Antibody Fv variants against a bacterial PIN domain-containing protein

Target sequence: MRLLLDTHVLLWVRIDSPQLPVAFREAIADPDNIKLVSSITLAEVAVKRAVGKLRAPDDFAAGLESIGLDHLAFDHRHARTLDRLPLLHRDPFDRMLVAQAISEDVPFLTVDQHCLAYDVRTL

Starting Fv, numbered sequentially along each chain: VH: EVQLVQSGAEVKKPGSSVKVSCKASGGTSNIYGISWVRQAPGQGLEWMGGIIPTYGTANYAQKFQGRVTITADESTSTAYMELSSLRSEDTAVYYCARRVYNKDFEHFYLDSWGQGTLVTVSS VL: NFMLTQPHSVSESPGKTVTISCTRSSGNIGIRNVYWYQQRPGSAPTTVIYRTNLRPSGVPDRFSGSIDSSSNSASLTISGLKTEDEADYYCQSTGGVDQVKVFGGGTKLTVL

This is the structural model for those sequences.
């Protein structure tokens, strides 16, 4: 099954954080699952590091494939979905990720109640 | 426990409007939504729309787009549904329901429903 | 954009088990959340299942929810059936993009 990781879930995977829910850790560790990281997540981290709102390793974006994570580009279809997405949450990065999960018809691994205000599947 | 108390039954003429109120008692620190669901006599449930009061943004079923306006007043913990251009087929019981976040399961659900408001459209 | 189809009625004896199906016409139900509501005559609905298989506080554990991906359906199962379970039951799911909520047609459960 294809899974889309939100930004915090990816950060928790990269630093092996105990904050990562057990169910998410198990799903990410499962070799039958395809674990997707959005280009929007990479942009969010870059933006938030630049303004001091997030700590992440300097090589955060590097080597994702070597740790079993696949890239998902944000494309025109995702942008069209975002345009139709109701304004239930105001954070543009979160809304773009939700739009991708809906467009790709995949579970969105998040614990953020603002993202979950959209009726998206997690696990 | 949250209780949702709705305004009383109304009799309306075709072409007029009705505004039903839904007052919540009992609070939550989490983000919540108010959904409006109607049920015509002898029929099933039909979702009309909903609002997240903190954001003030409503989402509507396409069938009601242009005829329904859903609003909320956080200071009084009251949501409103106004349906215009009433027709006889709009005769129904109108329910509000509160959509609340459960932290333990990290998911939203309808945790309480109002008692219903009968709106009768007749000449 | 999609429909949820339920049987119009089901019946079963007290103490037995009943299963109510909910079939989604398009889109994969296995990657959607499914909700179940109980409505007794003359009363407002109440939530008995959310997020496909979770129970709100106060709902007995004899109520359970499941998914069958092969038939693109969800099911509500009520074991140890009691006369108080006699009600209408509605499934509900959400459209992806527009976040519009869609109810099934409802199932009348009779406990004989």
């Amino acid at each position: 099954m294809r899974l889309l990781l939100d930004t915090h879930v990816l950060l928790w995977v990269r630093i092996d954080s105990p904050q990562l829910p057990v169910a998410f850790r198990e799903a990410i560790a499962d070799p039958d699952n395809i674990k997707l990281v959005s280009s929007i997540t990479l942009a969010e981290v870059a933006v938030k590091r630049a303004v001091g709102k997030l700590r992440a390793p300097d090589d955060f974006a590097a080597g994702l494939e070597s740790i079993g994570l696949d890239h998902l580009a944000f494309d025109h279809r995702h942008a069209r979905t975002l345009d139709r997405l109701p304004l239930l949450h105001r954070d543009p990065f979160d809304r773009m990720l939700v739009a991708q999960a809906i467009s790709e018809d995949v579970p969105f691994l998040t614990v953020d109640q603002h993202c979950l205000a959209y009726d998206v599947r997690t696990l | 426990e949250v209780q949702l108390v709705q305004s009383g039954a109304e009799v309306k003429k075709p072409g007029s409007s009705v505004k039903v109120s839904c007052k919540a008692s009992g609070g939550t620190s989490n983000i919540y939504g108010i959904s409006w669901v109607r049920q015509a006599p002898g029929q099933g449930l039909e979702w009309m729309g909903g609002i997240i009061p903190t954001y003030g943004t409503a989402n509507y079923a396409q069938k009601f787009q242009g005829r329904v306006t859903i609003t909320a007043d956080e200071s009084t913990s009251t949501a409103y549904m106004e349906l215009s251009s009433l027709r006889s087929e709009d005769t129904a019981v109108y329910y509000c329901a509160r959509r609340v976040y459960n932290k333990d399961f990290e998911h939203f659900y309808l945790d309480s429903w109002g008692q219903g408001t009968l709106v009768t459209v007749s000449s | 954009n999609f429909m949820l189809t339920q049987p119009h009625s089901v019946s079963e004896s007290p103490g037995k088990t009943v299963t109510i199906s909910c079939t989604r016409s398009s889109g994969n139900i296995g990657i959607r959340n499914v909700y179940w509501y109980q409505q007794r005559p003359g009363s407002a609905p109440t939530t008995v299942i959310y997020r496909t298989n979770l129970r709100p506080s106060g709902v007995p554990d004899r109520f359970s929810g499941s998914i069958d991906s092969s038939s693109n359906s969800a099911s509500l199962t009520i074991s140890g059936l009691k006369t108080e379970d006699e009600a209408d039951y509605y499934c509900q799911s959400t459209g992806g993009v527009d976040q519009v909520k869609v109810f099934g047609g409802g199932t009348k459960l009779t406990v004989l």

All structures and binding outcomes described here were predicted by computation, not measured.

1. Light-chain G30M, Y35W and R51Y together ranked far worse than the starting design, which remained the incumbent. Light-chain G30 had made a backbone hydrogen bond to target R121, Y35 had packed against and hydrogen-bonded to target D119, and R51 had bonded to target T122 and the L123 backbone. The variant could not be placed reliably on the target. Bulkier side chains may have disrupted this polar patch, but no single mutation could be blamed.

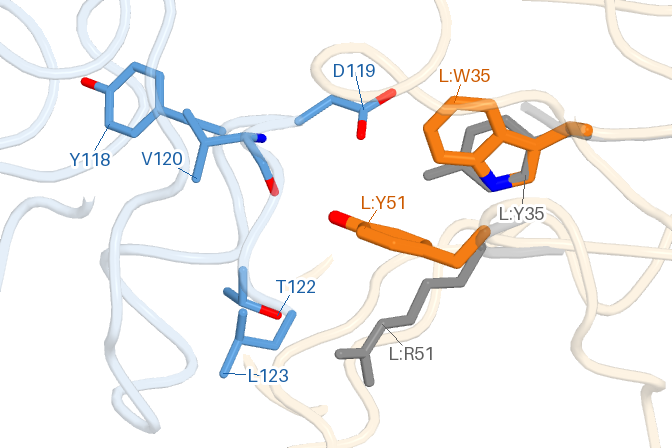
Light-chain R51Y and Y35W overlaid on the earlier pose, with old side chains in gray, new ones in orange, and target Y118, D119, V120, T122 and L123 in blue. In every panel, a dashed line is a polar contact in that particular model; only those that persist from model to model count as bonds in the text.

2. With heavy-chain Y101F, F105Y and F108Y, predicted affinity was higher, and this variant became the incumbent. Heavy-chain Y108 kept the packing against target Q113, L116 and A117 and added a hydrogen bond to the Q113 backbone, a plausible benefit of its new hydroxyl. Heavy-chain F101 gave up a bond to the target V111 backbone but still lay against Q113 and L116. Heavy-chain position 105 made no lasting contact in either form, and heavy-chain Y55 lost its backbone bond to target R90.

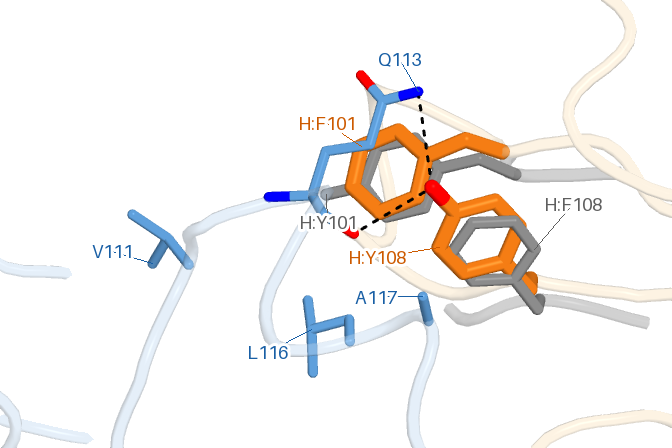
Heavy-chain F108Y and Y101F beside target V111, Q113, L116 and A117.

3. Light-chain I31S and V97A were predicted to be tolerated, but brought no gain and were not kept. The serine traded packing on target D105 and P107 for a hydrogen bond to D105 and contact with R121. The alanine still reached target T81 and R84, but not I102. Nearby, light-chain R32 lost its salt bridge to target D105, and the contacts around target D119 rearranged. Gains and losses may have cancelled.

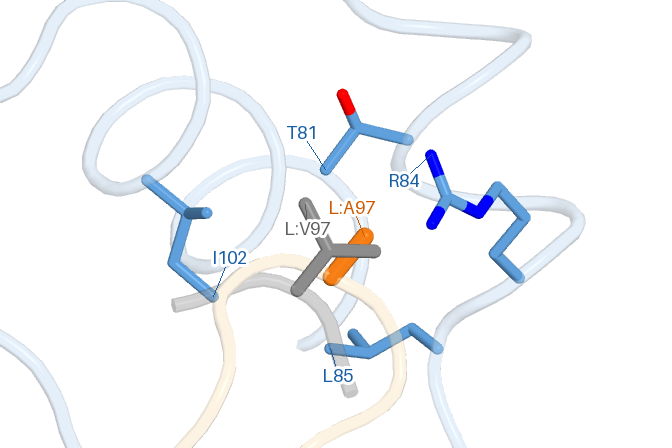
Light-chain V97A with target T81, R84, L85 and I102.

4. Heavy-chain F101H with light-chain I31E was predicted to be severely damaging and was discarded. The phenylalanine had rested on target Q113 and L116, and the isoleucine on target D105 and P107. No dependable model of the new complex emerged. A glutamate beside the acidic target D105 could be repelled, and histidine may suit target L116 less well than a nonpolar ring does.

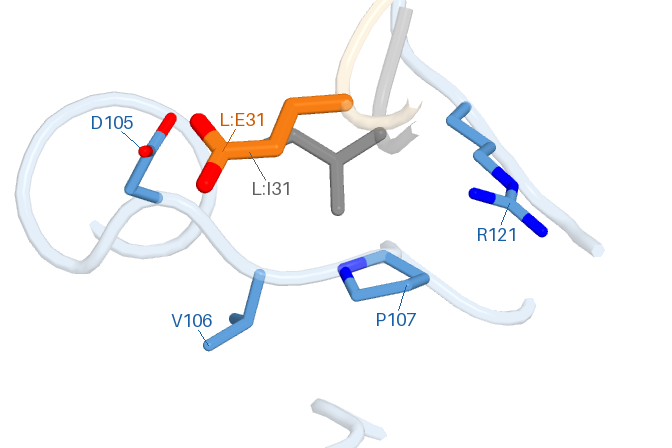
Light-chain I31E overlaid on the earlier pose, near target D105, V106, P107 and R121.

5. The modelled interface improved with heavy-chain E106L and light-chain G30E, and both were carried forward. The leucine packed against target V111 as its predecessor had, and light-chain E30 preserved the backbone bond to target R121. Heavy-chain Y55 also gained a hydrogen bond to target H89. Leucine is probably a better neighbour for valine than a carboxylate is. The new glutamate may also have complemented the charge of target R121, although no salt bridge appeared.

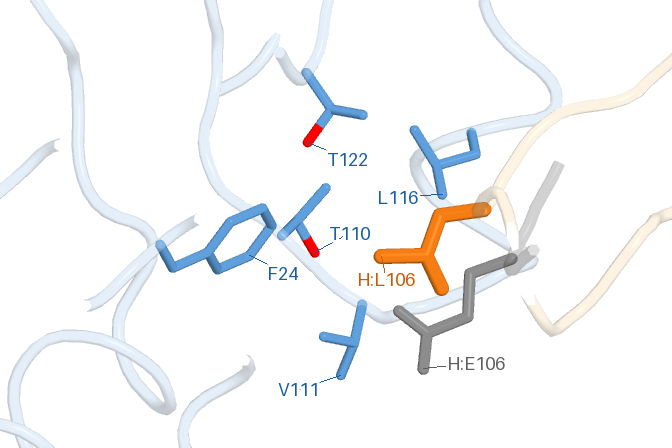
Heavy-chain E106L among target F24, T110, V111, L116 and T122.

6. Heavy-chain I52V and Y108F, combined with light-chain E30G, ranked worse, so the incumbent stood. The valine still touched target L88, and the glycine retained the backbone bond to target R121. The clearest change was at heavy-chain position 108, where phenylalanine kept target L116 and A117 but lost both packing and hydrogen bonding to Q113. This suggested that the hydroxyl mattered, without isolating its effect.

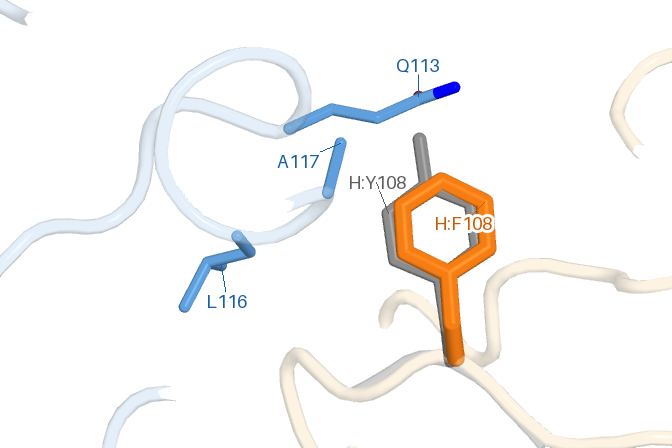
Heavy-chain Y108F next to target Q113, L116 and A117.

7. Heavy-chain P53A, K103R and L110F were predicted to be advantageous and entered the incumbent. None of these positions held a stable contact with the target before or after mutation, so the contacts did not explain the gain. An indirect effect on the shape of CDR-H2 or CDR-H3 was possible.

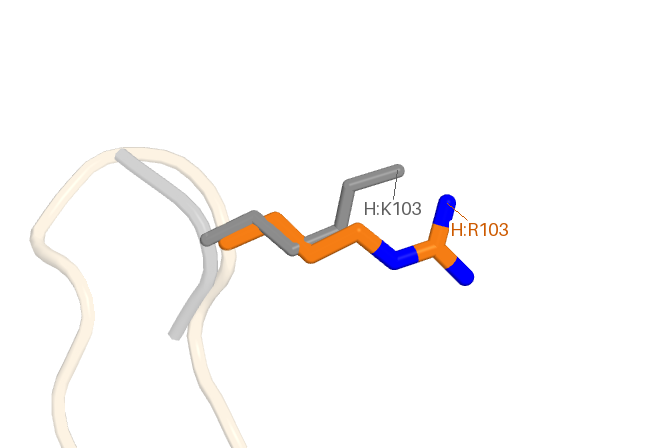
Heavy-chain K103R, with no target residue near enough to be drawn.

8. Predicted affinity was much lower with heavy-chain Y55S and T57S plus light-chain N33H, and none was retained. Heavy-chain Y55 had covered target L88, H89 and R90, whereas the small serine only grazed that loop. Heavy-chain S57 preserved the contacts with target L87. Light-chain H33 bonded to target T122 instead of D119 and the V120 backbone, and light-chain Y35 also let go of target D119. New contacts, including a salt bridge from light-chain K101 to that aspartate, apparently did not compensate.

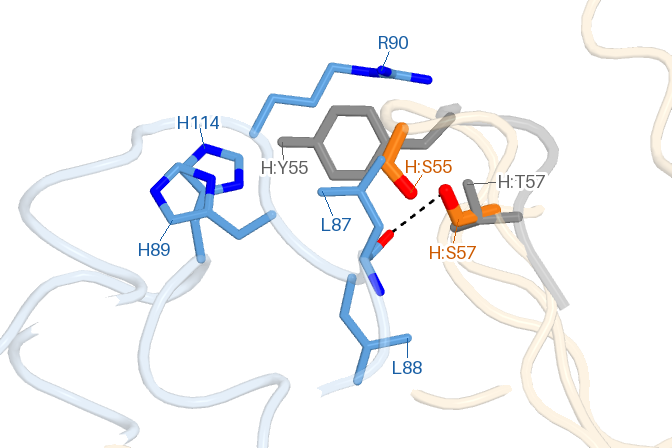
Heavy-chain Y55S and T57S alongside target L87, L88, H89, R90 and H114.

9. The variant carrying heavy-chain T57M and L106I was inferior by the score and was set aside. Methionine spread across target L87, L88 and R90 but lacked the hydrogen bond that threonine had made to the L87 backbone. Isoleucine, like leucine, met target V111. The missing bond was a likely cost, although the different branching of isoleucine could also have contributed.

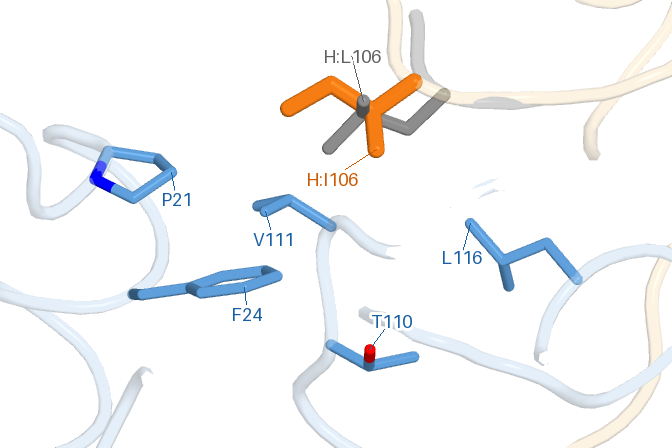
Heavy-chain L106I with target P21, F24, T110, V111 and L116.

10. Heavy-chain L106G and Y108F with light-chain I31S made the modelled interface deteriorate sharply, leaving the incumbent in place. Glycine, having no side chain, lost the packing on target V111 and merely brushed L116. Phenylalanine packed against target Q113, L116 and A117 but could not bond to the Q113 backbone. The serine hydrogen-bonded to target D105, while light-chain Y35 stopped packing on target D119. Since light-chain I31S had been tolerated in variant 3, the heavy-chain mutations were the likelier cause.

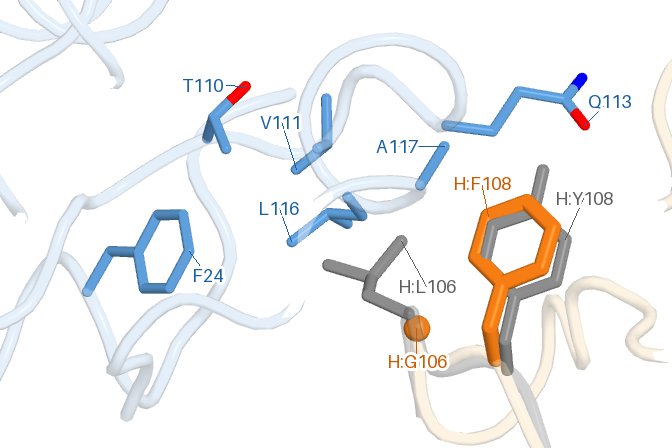
Heavy-chain Y108F and L106G near target V111, Q113, L116 and A117.

11. Heavy-chain Y55W with light-chain R32H and V97I ranked worse and was not adopted. Tryptophan kept the contacts with target H89 and R90 but, despite its size, lost L88. Histidine, shorter than arginine and mostly uncharged, gave up the salt bridge to target D105 and only skimmed D119. Isoleucine sat against target T81 and R84 as valine had. Either the lost packing or the lost charge pair could have accounted for the decline.

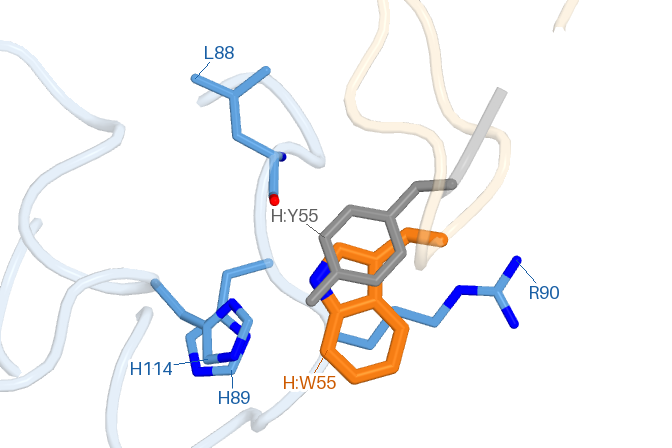
Heavy-chain Y55W beside target L88, H89, R90 and H114.

12. Pairing heavy-chain R99L with light-chain Q99Y gave far lower predicted affinity, and the incumbent was unchanged. The arginine had hydrogen-bonded to the target A117 backbone, while leucine found no steady partner. On the light chain, tyrosine kept the packing on target P86, L88 and Y118 and added A117, but bonded to the backbone of A117 instead of D119. The original polar side chains seemed better matched to this stretch of target backbone.

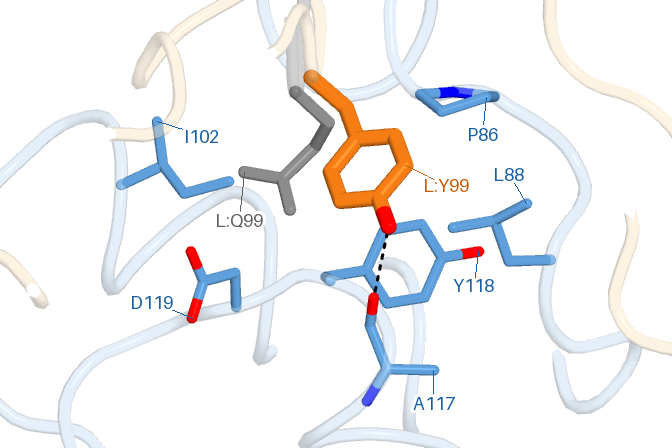
Light-chain Q99Y among target P86, L88, A117, Y118 and D119.

13. Light-chain L54I and G95D produced a variant that was superior by the score and replaced the incumbent. Neither position contacted the target consistently in either form. Elsewhere in CDR-L3, however, light-chain D98 gained a salt bridge to target R84, and light-chain Q99 began packing on target D119. Replacing a flexible glycine may have settled that loop, though the two mutations were not tried separately.

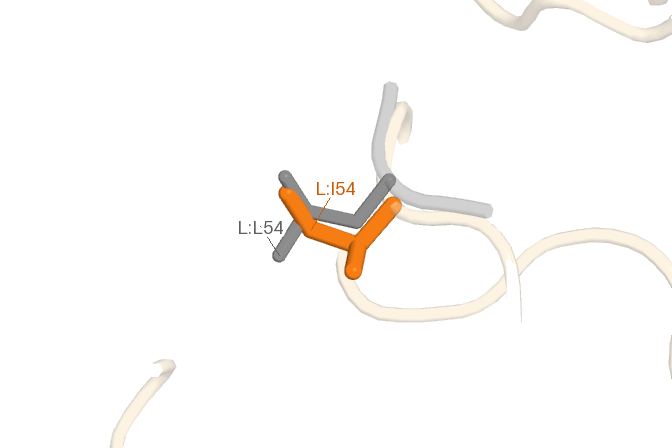
Light-chain L54I, with no target residue close enough to show.

14. Heavy-chain Y55I and L106F left predicted affinity about the same and were not carried forward. Isoleucine packed on target L87, L88 and R90 rather than L88, H89 and R90, and made a backbone bond to R90. Phenylalanine took over the contact with target V111. Light-chain T52 gained a bond to target R121, while heavy-chain T57 lost its packing on target L87 and light-chain R51 its bond to target L123. Both mutated sites appeared able to accept another sizeable hydrophobic residue.

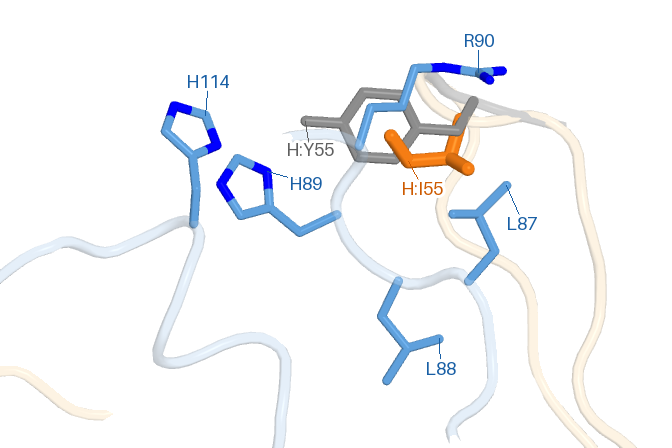
Heavy-chain Y55I with target L87, L88, H89, R90 and H114.

15. Heavy-chain F101L with light-chain R51Y ranked far worse and was rejected. Leucine still met target Q113 and L116. Tyrosine kept a bond to the target L123 backbone, added one to the T122 backbone and leaned on R121, and heavy-chain Y55 and L106 gained contacts too. The contacts therefore did not explain the drop. Loss of the heavy-chain aromatic ring or the light-chain positive charge may have mattered.

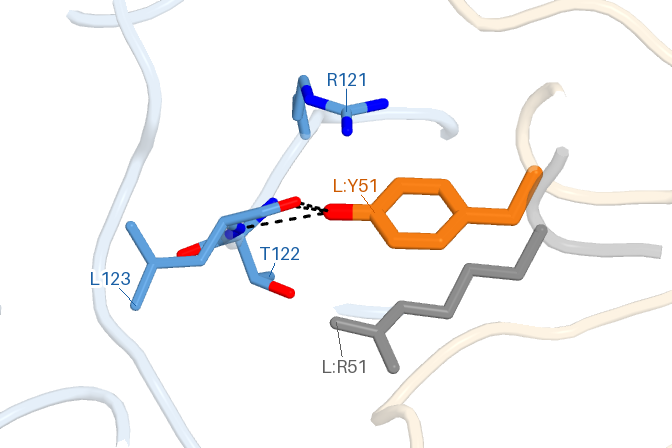
Light-chain R51Y next to target R121, T122 and L123.

The best design overall was variant 13, which ranked far better than the start and had a confidently modelled interface. It carried heavy-chain P53A, Y101F, K103R, F105Y, E106L, F108Y and L110F, with light-chain G30E, L54I and G95D.

Final sequence: VH: EVQLVQSGAEVKKPGSSVKVSCKASGGTSNIYGISWVRQAPGQGLEWMGGIIATYGTANYAQKFQGRVTITADESTSTAYMELSSLRSEDTAVYYCARRVFNRDYLHYYFDSWGQGTLVTVSS VL: NFMLTQPHSVSESPGKTVTISCTRSSGNIEIRNVYWYQQRPGSAPTTVIYRTNIRPSGVPDRFSGSIDSSSNSASLTISGLKTEDEADYYCQSTDGVDQVKVFGGGTKLTVL

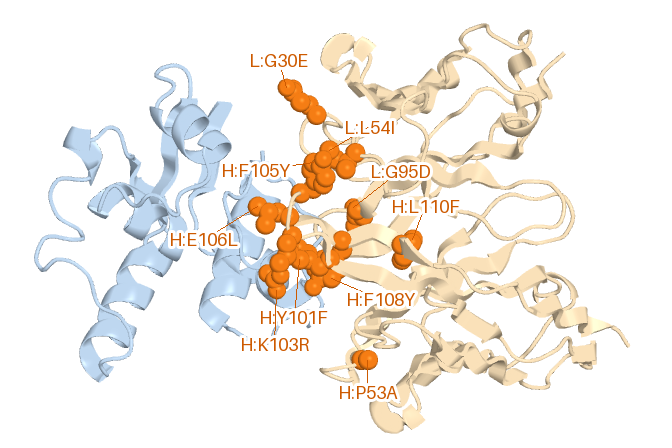
The whole final complex, with the target in pale blue, the binder in pale orange and side chains that differ from the start as orange spheres.

On the heavy chain, the predictions favored hydrophobic packing supported by hydrogen bonds to the target backbone. Against target V111, Q113, L116 and A117, this meant phenylalanine at heavy-chain position 101, leucine or perhaps phenylalanine at 106, tyrosine at 108 and arginine at 99. Heavy-chain R103 also bonded to target Q113 in the final model. The target loop from P86 to R90 was suited by heavy-chain I52 and N59, tyrosine or possibly isoleucine at 55, and a hydrogen-bonding threonine at 57.

On the light chain, they favored a largely polar network. Light-chain N33, Y35, T94 and Q99 surrounded target D119, light-chain R32 and D98 formed salt bridges with target D105 and R84 respectively, and light-chain E30 and R51 bonded to target R121 and L123. Light-chain I31 and V97 added packing but tolerated a joint change to smaller residues.

The predictions disfavored variants with very small residues at heavy-chain 55 or 106, no hydroxyl at heavy-chain 57 or 108, leucine at heavy-chain 99, or histidine or leucine at heavy-chain 101. The same held for bulkier rings around target D119, an acid beside target D105, and replacement of light-chain R32 or R51. Because every variant combined mutations, these preferences for individual positions remained inferences.